# Antibody variants against a YcfA family protein

The target is a YcfA family protein from the Patescibacteria group.

Target sequence: MPKLTQLKPREIEKILSNNGFVVNVSKSSHKQYFNPKTKAHTTVSFHSKAIPVGTLRSIIRQSQLNSDLFRR

Starting antibody Fv, numbered sequentially along each chain: VH: EVQLVESGAEVKKPGSSVKVSCKASGGSLRGYHFSWVRQAPGQGLEWMGGIVPLFNYINYAQKFQGRVTITADRSTSTVYMELSGLRSEDTAVYYCARERLSTGGQYSELWGRGTLVTVSS VL: QSVLTQPPSASGTPGQRVTISCSGSSSIIEDNFIYWYQQLPGTAPKLLIYRNNKRPSGVPDRFSGSKSGTSASLAISGLRSEDEADYYCATYDDSSKADVFGGGTKLTVL

Predicted starting complex, target first:
């Protein structure tokens, strides 16, 4: 299996939105995402160019999505 | 211990409206999904609708679409359910329930004690 | 009419294992998390099982959930008289974008 690698915030957002998440757009650089089906909630920081693998793992866990969706 | 405190019992005439409140003692509505669930005497549970105040996300069961309005007031940590055009079959106990959006740790769901609404002529 | 079907009643004797079924279309049961609620007489419902098979803190491990195909099940082992209650399954319905309860099962402990 390909390794999980860092992703850009916009790449994570696209994966989340393609998998049923809605976004709370706010003035904060931290966007919040909610899945109405699963009630999952996660946050993605947009003040960095890339999200490190450790943080990405936390986002994946909170999203309750299969990690394969986040592999390149 | 956090509690959901619902407004008191009400007696209503057919054709009128009722607005039930659900106050989250111990604070914020942030990060929670709230549901309204009713139960007519001797009957099962019926989901009416829900709100995620953080996202201003509101959804209703198709049966109640057009008659139910769910709102939240973050300043008072209170969620409301208003049901219009009341009929005798709307006589029920109306529950609010709360669940956390995040699933990182222990998961629990909290229920109010219920509000009896009686619709009679 | 509910998209989730439960038997209206079930029974068992103390110490026995009893199961309560919850069935629906494959798109509803297979694709969504199943939740189970207990409602003791005169009280608000209480969450027993979330996300198919997980227990909240304070729910004994004699309550378990499972899901297979178009059916989910709540199992109660070591049945006790205090388990006499109504039991509801619940899930998310993708077509209506709303939560839904099953019709409920009245469990009698003989």
């Amino acid at each position: 299996m390909p390794k999980l690698t860092q992703l850009k915030p916009r790449e994570i957002e696209k994966i989340l939105s393609n998998n049923g998440f809605v976004v709370n757009v706010s003035k904060s650089s931290h966007k919040q995402y909610f899945n109405p089906k699963t009630k999952a909630h996660t946050t993605v920081s947009f003040h960095s160019k890339a999200i490190p693998v450790g943080t990405l793992r936390s986002i994946i866990r909170q999203s309750q999505l299969n990690s394969d969706l986040f592999r390149r | 211990e956090v509690q959901l405190v619902e407004s008191g019992a009400e007696v209503k005439k057919p054709g009128s409206s009722v607005k039930v409140s659900c106050k989250a003692s111990g604070g914020s509505l942030r990060g929670y999904h709230f549901s309204w669930v009713r139960q007519a005497p001797g009957q099962g549970l019926e989901w009416m609708g829900g709100i995620v105040p953080l996202f201003n996300y509101i959804n209703y069961a198709q049966k109640f679409q057009g008659r139910v309005t769910i709102t939240a007031d973050r300043s008072t940590s209170t969620v409301y359910m208003e049901l219009s055009g009341l009929r005798s079959e709307d006589t029920a106990v109306y529950y609010c329930a709360r669940e956390r959006l995040s699933t990182g740790g222990q998961y629990s769901e909290l229920w109010g004690r219920g509000t009896l609404v009686t619709v009679s002529s | 009419q509910s998209v989730l079907t439960q038997p209206p009643s079930a029974s068992g004797t103390p110490g026995q294992r009893v199961t309560i079924s919850c069935s629906g279309s494959s798109s509803i049961i297979e694709d969504n998390f199943i939740y189970w609620y207990q409602q003791l007489p005169g009280t608000a419902p209480k969450l027993l099982i979330y996300r198919n098979n997980k227990r909240p803190s304070g729910v004994p491990d004699r309550f378990s959930g499972s899901k297979s195909g178009t059916s989910a099940s709540l199992a109660i082992s070591g049945l006790r008289s205090e388990d006499e209650a109504d039991y509801y399954c619940a899930t998310y319905d993708d077509s209506s974008k709303a939560d839904v309860f099953g019709g409920g099962t009245k469990l009698t402990v003989l």

All structures and binding changes here are computed, not measured, and reflect how a structure prediction model rates each variant's interface.

## Around the target's Lys37 and Lys39

Problem: With H: and L: marking the antibody's heavy and light chains, and target residues unprefixed, what follows from H:Arg30Thr in CDR-H1 plus L:Asp94Asn in CDR-L3?

Solution: The variant ranks about the same, so the starting antibody remains the working design. H:Arg30 only grazes Gln32, and threonine finds no lasting partner. Neutral L:Asn94 gives up the salt bridge to Lys37, while H:Thr103 gains contact with Gln62. The bridge may be dispensable.

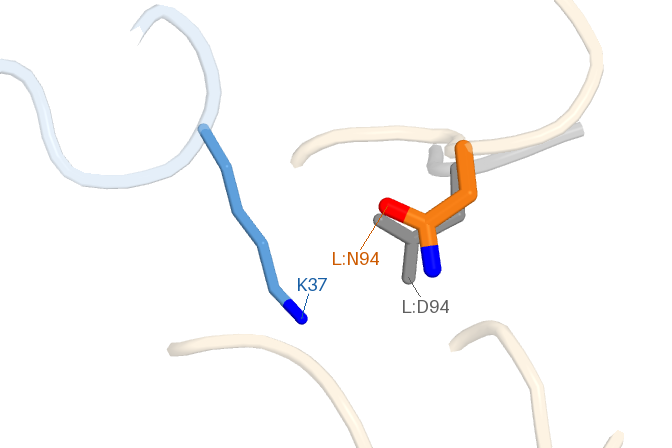
L:Asp94Asn beside Lys37, with the old side chain gray, the new one orange and target residues blue. Only one of the repeated predictions is pictured each time, with dashes for its possible hydrogen bonds; some don't hold up in repeat predictions, and the text doesn't count them.

Problem: How does L:Asn32Asp in CDR-L1 fare together with L:Tyr92Pro in CDR-L3?

Solution: By the model, this variant is less likely to bind. Both original residues pack against Lys37, and L:Asn32 also hydrogen-bonds to it. Afterwards, the antibody cannot be placed reliably. Aspartate removes a hydrogen-bond donor and proline constrains the backbone, so either could be responsible.

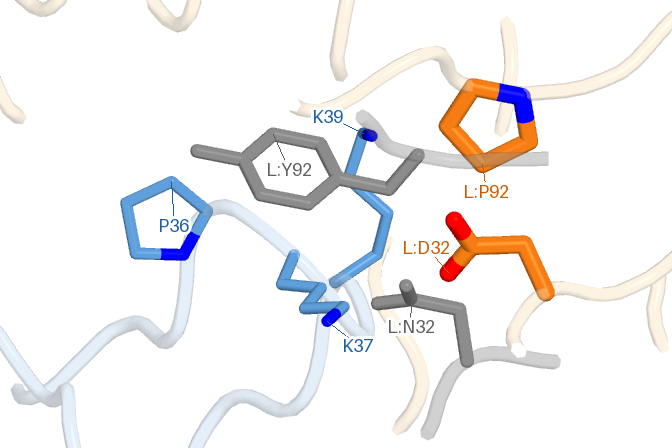
L:Asn32Asp and L:Tyr92Pro with Pro36, Lys37 and Lys39.

Problem: What does H:His33Val do in CDR-H1?

Solution: The ranking holds level, and histidine stays. Valine packs against Lys39 as histidine does, although H:Glu99 loses touch with that lysine. A lysine's stem is hydrocarbon, which may explain why a nonpolar neighbor serves.

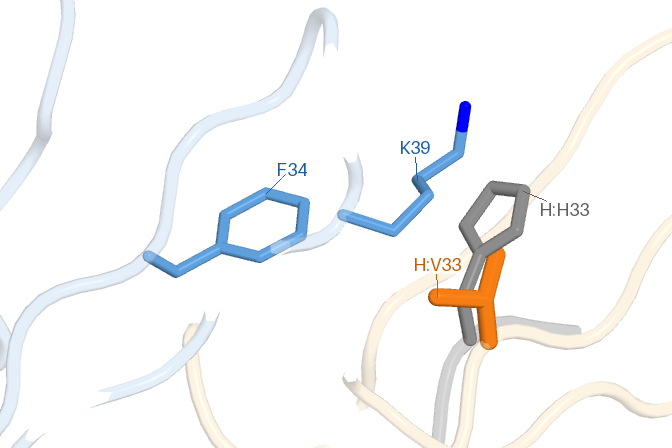
H:His33Val with Phe34 and Lys39.

Problem: What about H:Ser102Pro in CDR-H3?

Solution: It ranks worse. Serine only brushes Lys39 and His41, yet proline leaves the binding pose uncertain. Proline is rigid and lacks a backbone NH, so the backbone may matter here.

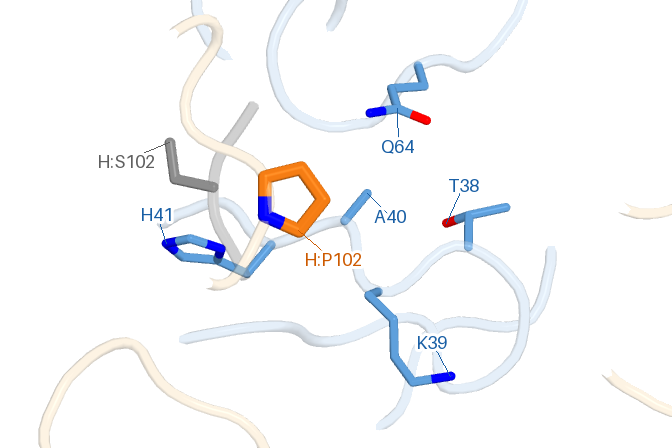
H:Ser102Pro with Thr38, Lys39, Ala40, His41 and Gln64.

Problem: What comes of combining H:Leu101Met in CDR-H3 with L:Tyr92Ser?

Solution: Binding becomes less likely, by the model. H:Leu101 nestles against Phe34, Lys39 and His41, and L:Tyr92 against Lys37, but the variant has no dependable pose. Flexible methionine may fit less snugly, or small serine may leave a gap. The pair cannot tell us which.

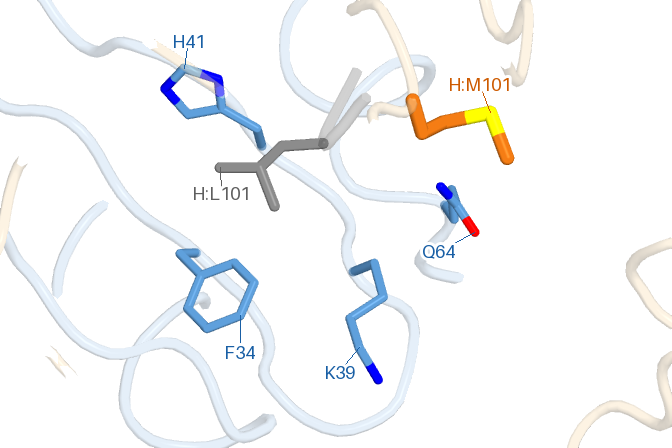
H:Leu101Met, laid onto the earlier design's pose, with Phe34, Lys39, His41 and Gln64.

Problem: How does L:Asp94Gln compare with the working design?

Solution: The two rank alike, and aspartate stays. Like asparagine, glutamine trades the Lys37 salt bridge for a glancing contact. This isolated substitution strengthens the inference that the charge is optional.

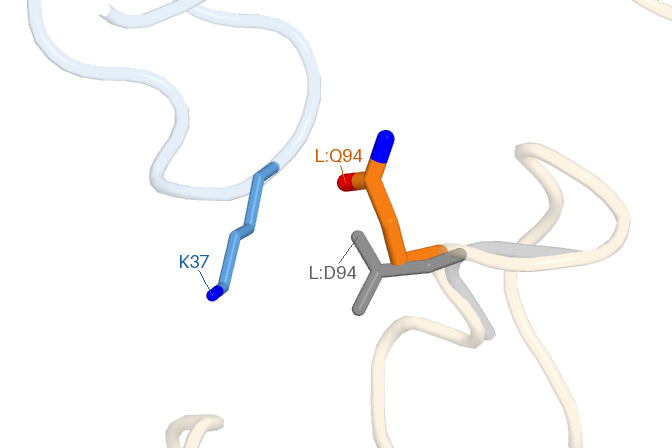
L:Asp94Gln beside Lys37.

Problem: And L:Tyr92Glu on its own?

Solution: This one ranks worse. Tyrosine packs on Lys37, whereas glutamate yields no trustworthy pose. A nearby lysine does not guarantee that an acid fits: glutamate offers less packing surface and may repel the loop's aspartates.

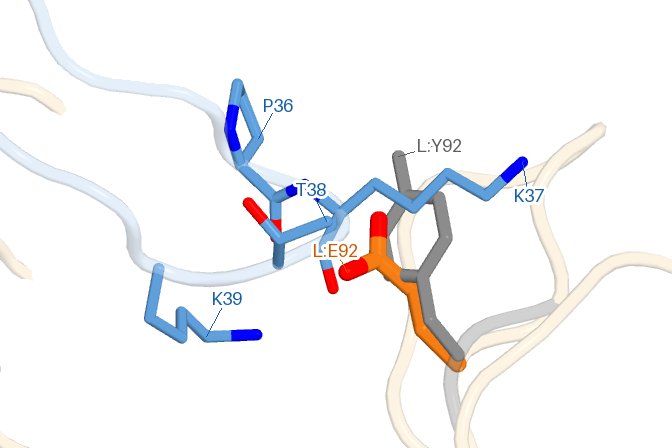
L:Tyr92Glu, laid onto the earlier design's pose, with Pro36, Lys37, Thr38 and Lys39.

## CDR-H2 and the light-chain loops

Problem: What happens with H:Leu54Gly in CDR-H2 and L:Phe33Thr in CDR-L1?

Solution: The ranking barely moves, and neither is kept. The backbone hydrogen bond from H:Leu54 to Asn24 fades to a light touch, and L:Thr33 loses phenylalanine's packing on Thr38. Both contacts seem expendable in this setting.

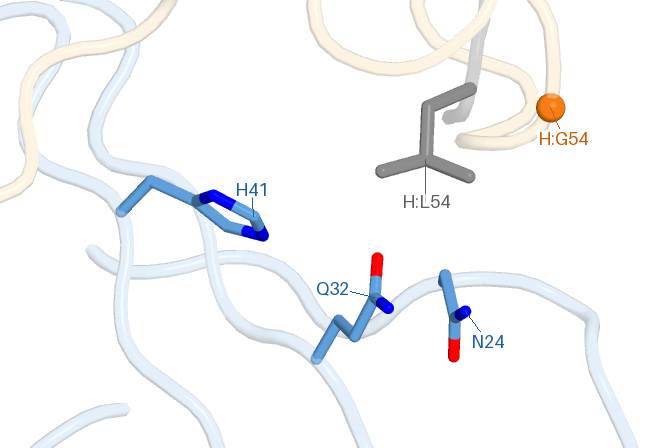
H:Leu54Gly with Asn24, Gln32 and His41.

Problem: Where does L:Phe33Tyr plus L:Tyr92Arg stand?

Solution: It ranks better and becomes the working design. L:Tyr33 keeps the packing on Thr38 while adding a hydroxyl. L:Arg92 exchanges packing on Lys37 for a hydrogen bond to Lys39 involving the backbone, and the L:Asp94 salt bridge moves from Lys37 to Lys39. Arginine's reach may enable this rearrangement, but neither substitution can claim the gain alone.

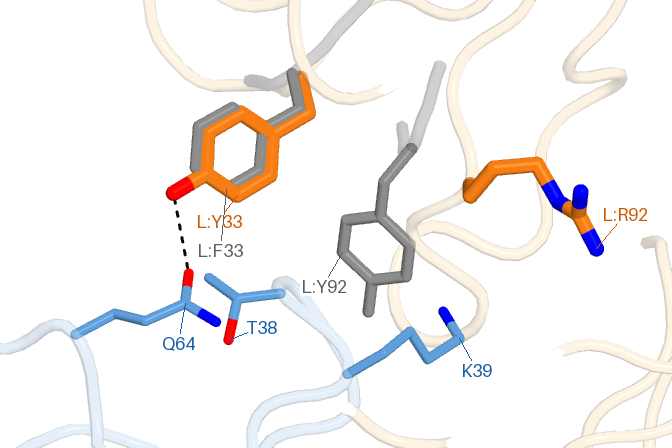
L:Tyr92Arg and L:Phe33Tyr with Thr38, Lys39 and Gln64, the old binder laid onto the new pose.

## CDR-H3 and the target's strand

Problem: What does H:Ser102Asp bring to this working design?

Solution: The variant is more likely to bind, by the model, and is carried forward. Serine by now makes backbone-to-backbone hydrogen bonds with Lys39 and His41, plus a hydrogen bond to Gln64. Aspartate keeps them all, so contacts alone do not explain the gain. Its charge may suit the basic surroundings, and unlike proline it retains a backbone NH.

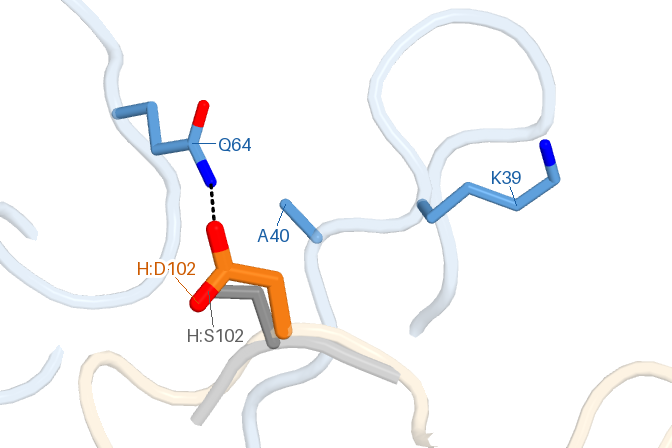
H:Ser102Asp with Lys39, Ala40 and Gln64.

## The light-chain loops and CDR-H1

Problem: What results from L:Ile28Asn in CDR-L1 with the reversion L:Arg92Tyr?

Solution: There is no clear change in rank, and neither is adopted. L:28 makes no stable target contact in either form. L:Arg92 only skims Pro36 and Lys37 in the current pose. Tyrosine restores packing on Lys37, but L:Asp31 loses its backbone hydrogen bond there.

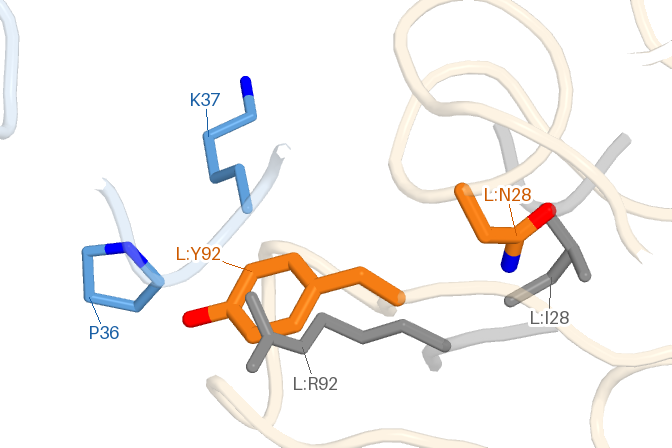
L:Arg92Tyr and L:Ile28Asn with Pro36 and Lys37.

Problem: How does H:His33Val behave in this background?

Solution: Again it ranks level and is left behind. Valine preserves the packing on Lys39. L:Arg92 gains packing on Lys37 and L:Asp99 a salt bridge to Lys39, with no evident benefit.

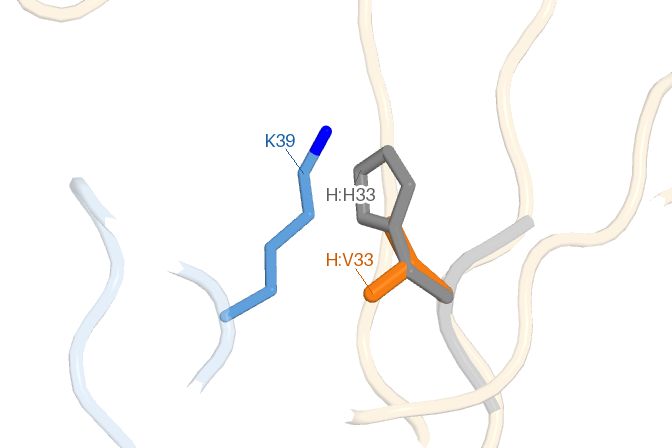
H:His33Val beside Lys39.

Problem: What is the effect of L:Asp99Trp in CDR-L3?

Solution: The model finds binding less likely. Aspartate has no persistent contact in the working design, while tryptophan packs on Lys39 and H:His33 gains a hydrogen bond to it. More contact need not help: the ring may crowd the site, or Lys39 may favor a nearby negative charge.

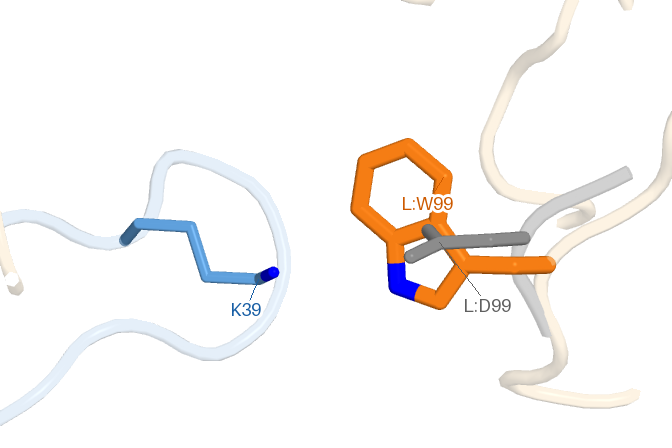
L:Asp99Trp beside Lys39.

## Loop positions behind the contact surface

Problem: How does H:Ser108Asp in CDR-H3 turn out?

Solution: It ranks worse. Neither residue holds a target contact. Elsewhere, L:Arg92 and L:Asp94 gain packing on Lys37, and L:Asp99 bridges to Lys39, none of which explains the decline. The charge may disturb the loop itself.

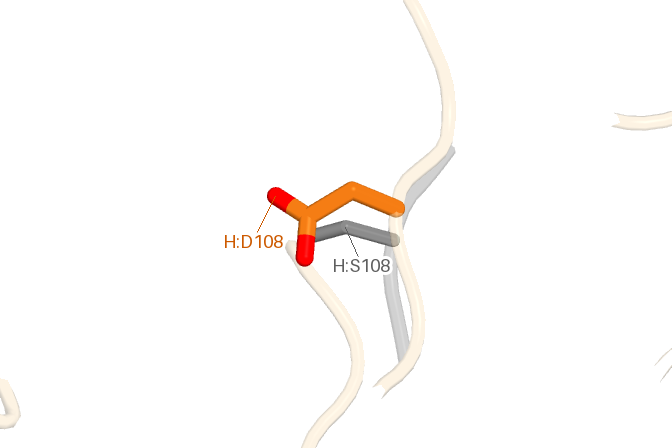
H:Ser108Asp, with no target residue close enough to draw.

Problem: What does L:Ile28Asn do alone?

Solution: It ranks better and joins the working design. Neither side chain engages the target, but L:Arg92 now packs on Lys37, so the effect may run through loop shape. The same substitution brought no gain alongside L:Arg92Tyr, suggesting that arginine is preferable in this background.

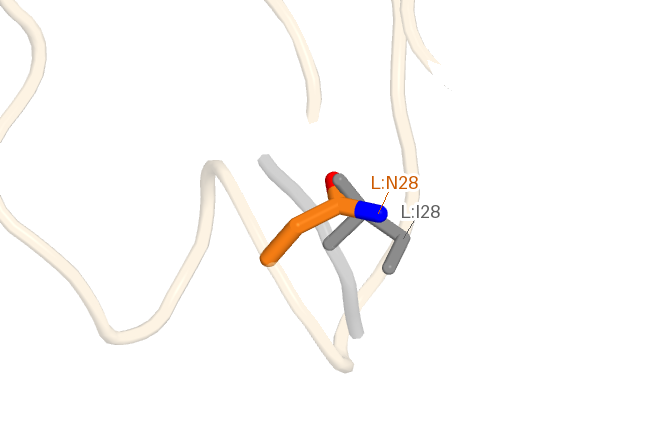
L:Ile28Asn, with no target residue close enough to draw.

Problem: What follows from L:Ile34Val in CDR-L1?

Solution: The rank is essentially unchanged, and isoleucine stays. Neither residue has a lasting target contact, though H:Phe55 picks up Val22. Trimming one carbon appears to be tolerated.

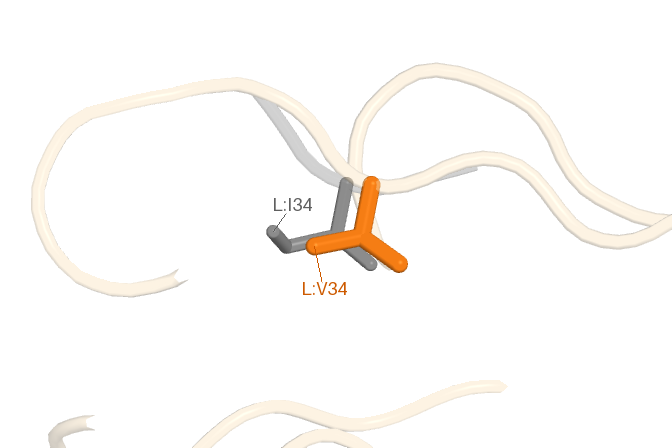
L:Ile34Val, with no target residue close enough to draw.

## The whole interface

The best design carries H:Ser102Asp, L:Ile28Asn, L:Phe33Tyr and L:Tyr92Arg. It ranks far better than the start, with a confidently predicted interface.

Final sequence: VH: EVQLVESGAEVKKPGSSVKVSCKASGGSLRGYHFSWVRQAPGQGLEWMGGIVPLFNYINYAQKFQGRVTITADRSTSTVYMELSGLRSEDTAVYYCARERLDTGGQYSELWGRGTLVTVSS VL: QSVLTQPPSASGTPGQRVTISCSGSSSNIEDNYIYWYQQLPGTAPKLLIYRNNKRPSGVPDRFSGSKSGTSASLAISGLRSEDEADYYCATRDDSSKADVFGGGTKLTVL

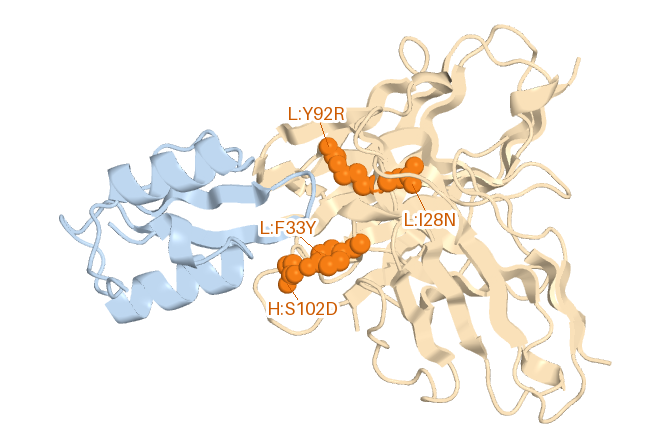
The final complex, with the target pale blue, the binder pale orange and side chains that differ from the start as orange spheres.

The predictions favor a binder that covers the target's Phe34 and His41 with nonpolar and aromatic side chains. H:Val52, H:Phe55, H:Tyr57 and H:Leu101 supply these, although none was varied alone. They favor aspartate at H:102, with its backbone free to pair with Lys39 and His41. That residue and L:Tyr33 both hydrogen-bond to Gln64.

Around Lys37, the modelled interface uses L:Asp31 and L:Asn32 for hydrogen bonds and a large side chain at L:92, preferably arginine, supported indirectly by asparagine at L:28. L:Asp94 forms a salt bridge, though neutral amides serve equally in the starting design. Against Lys39, H:33 accepts histidine or valine.

The predictions disfavor proline at H:102, glutamate at L:92, tryptophan at L:99 and aspartate at H:108. Proline and serine at L:92 are also suspect, though each appears only with another substitution. Despite the target's lysines, an added acid is predicted to help only when well placed.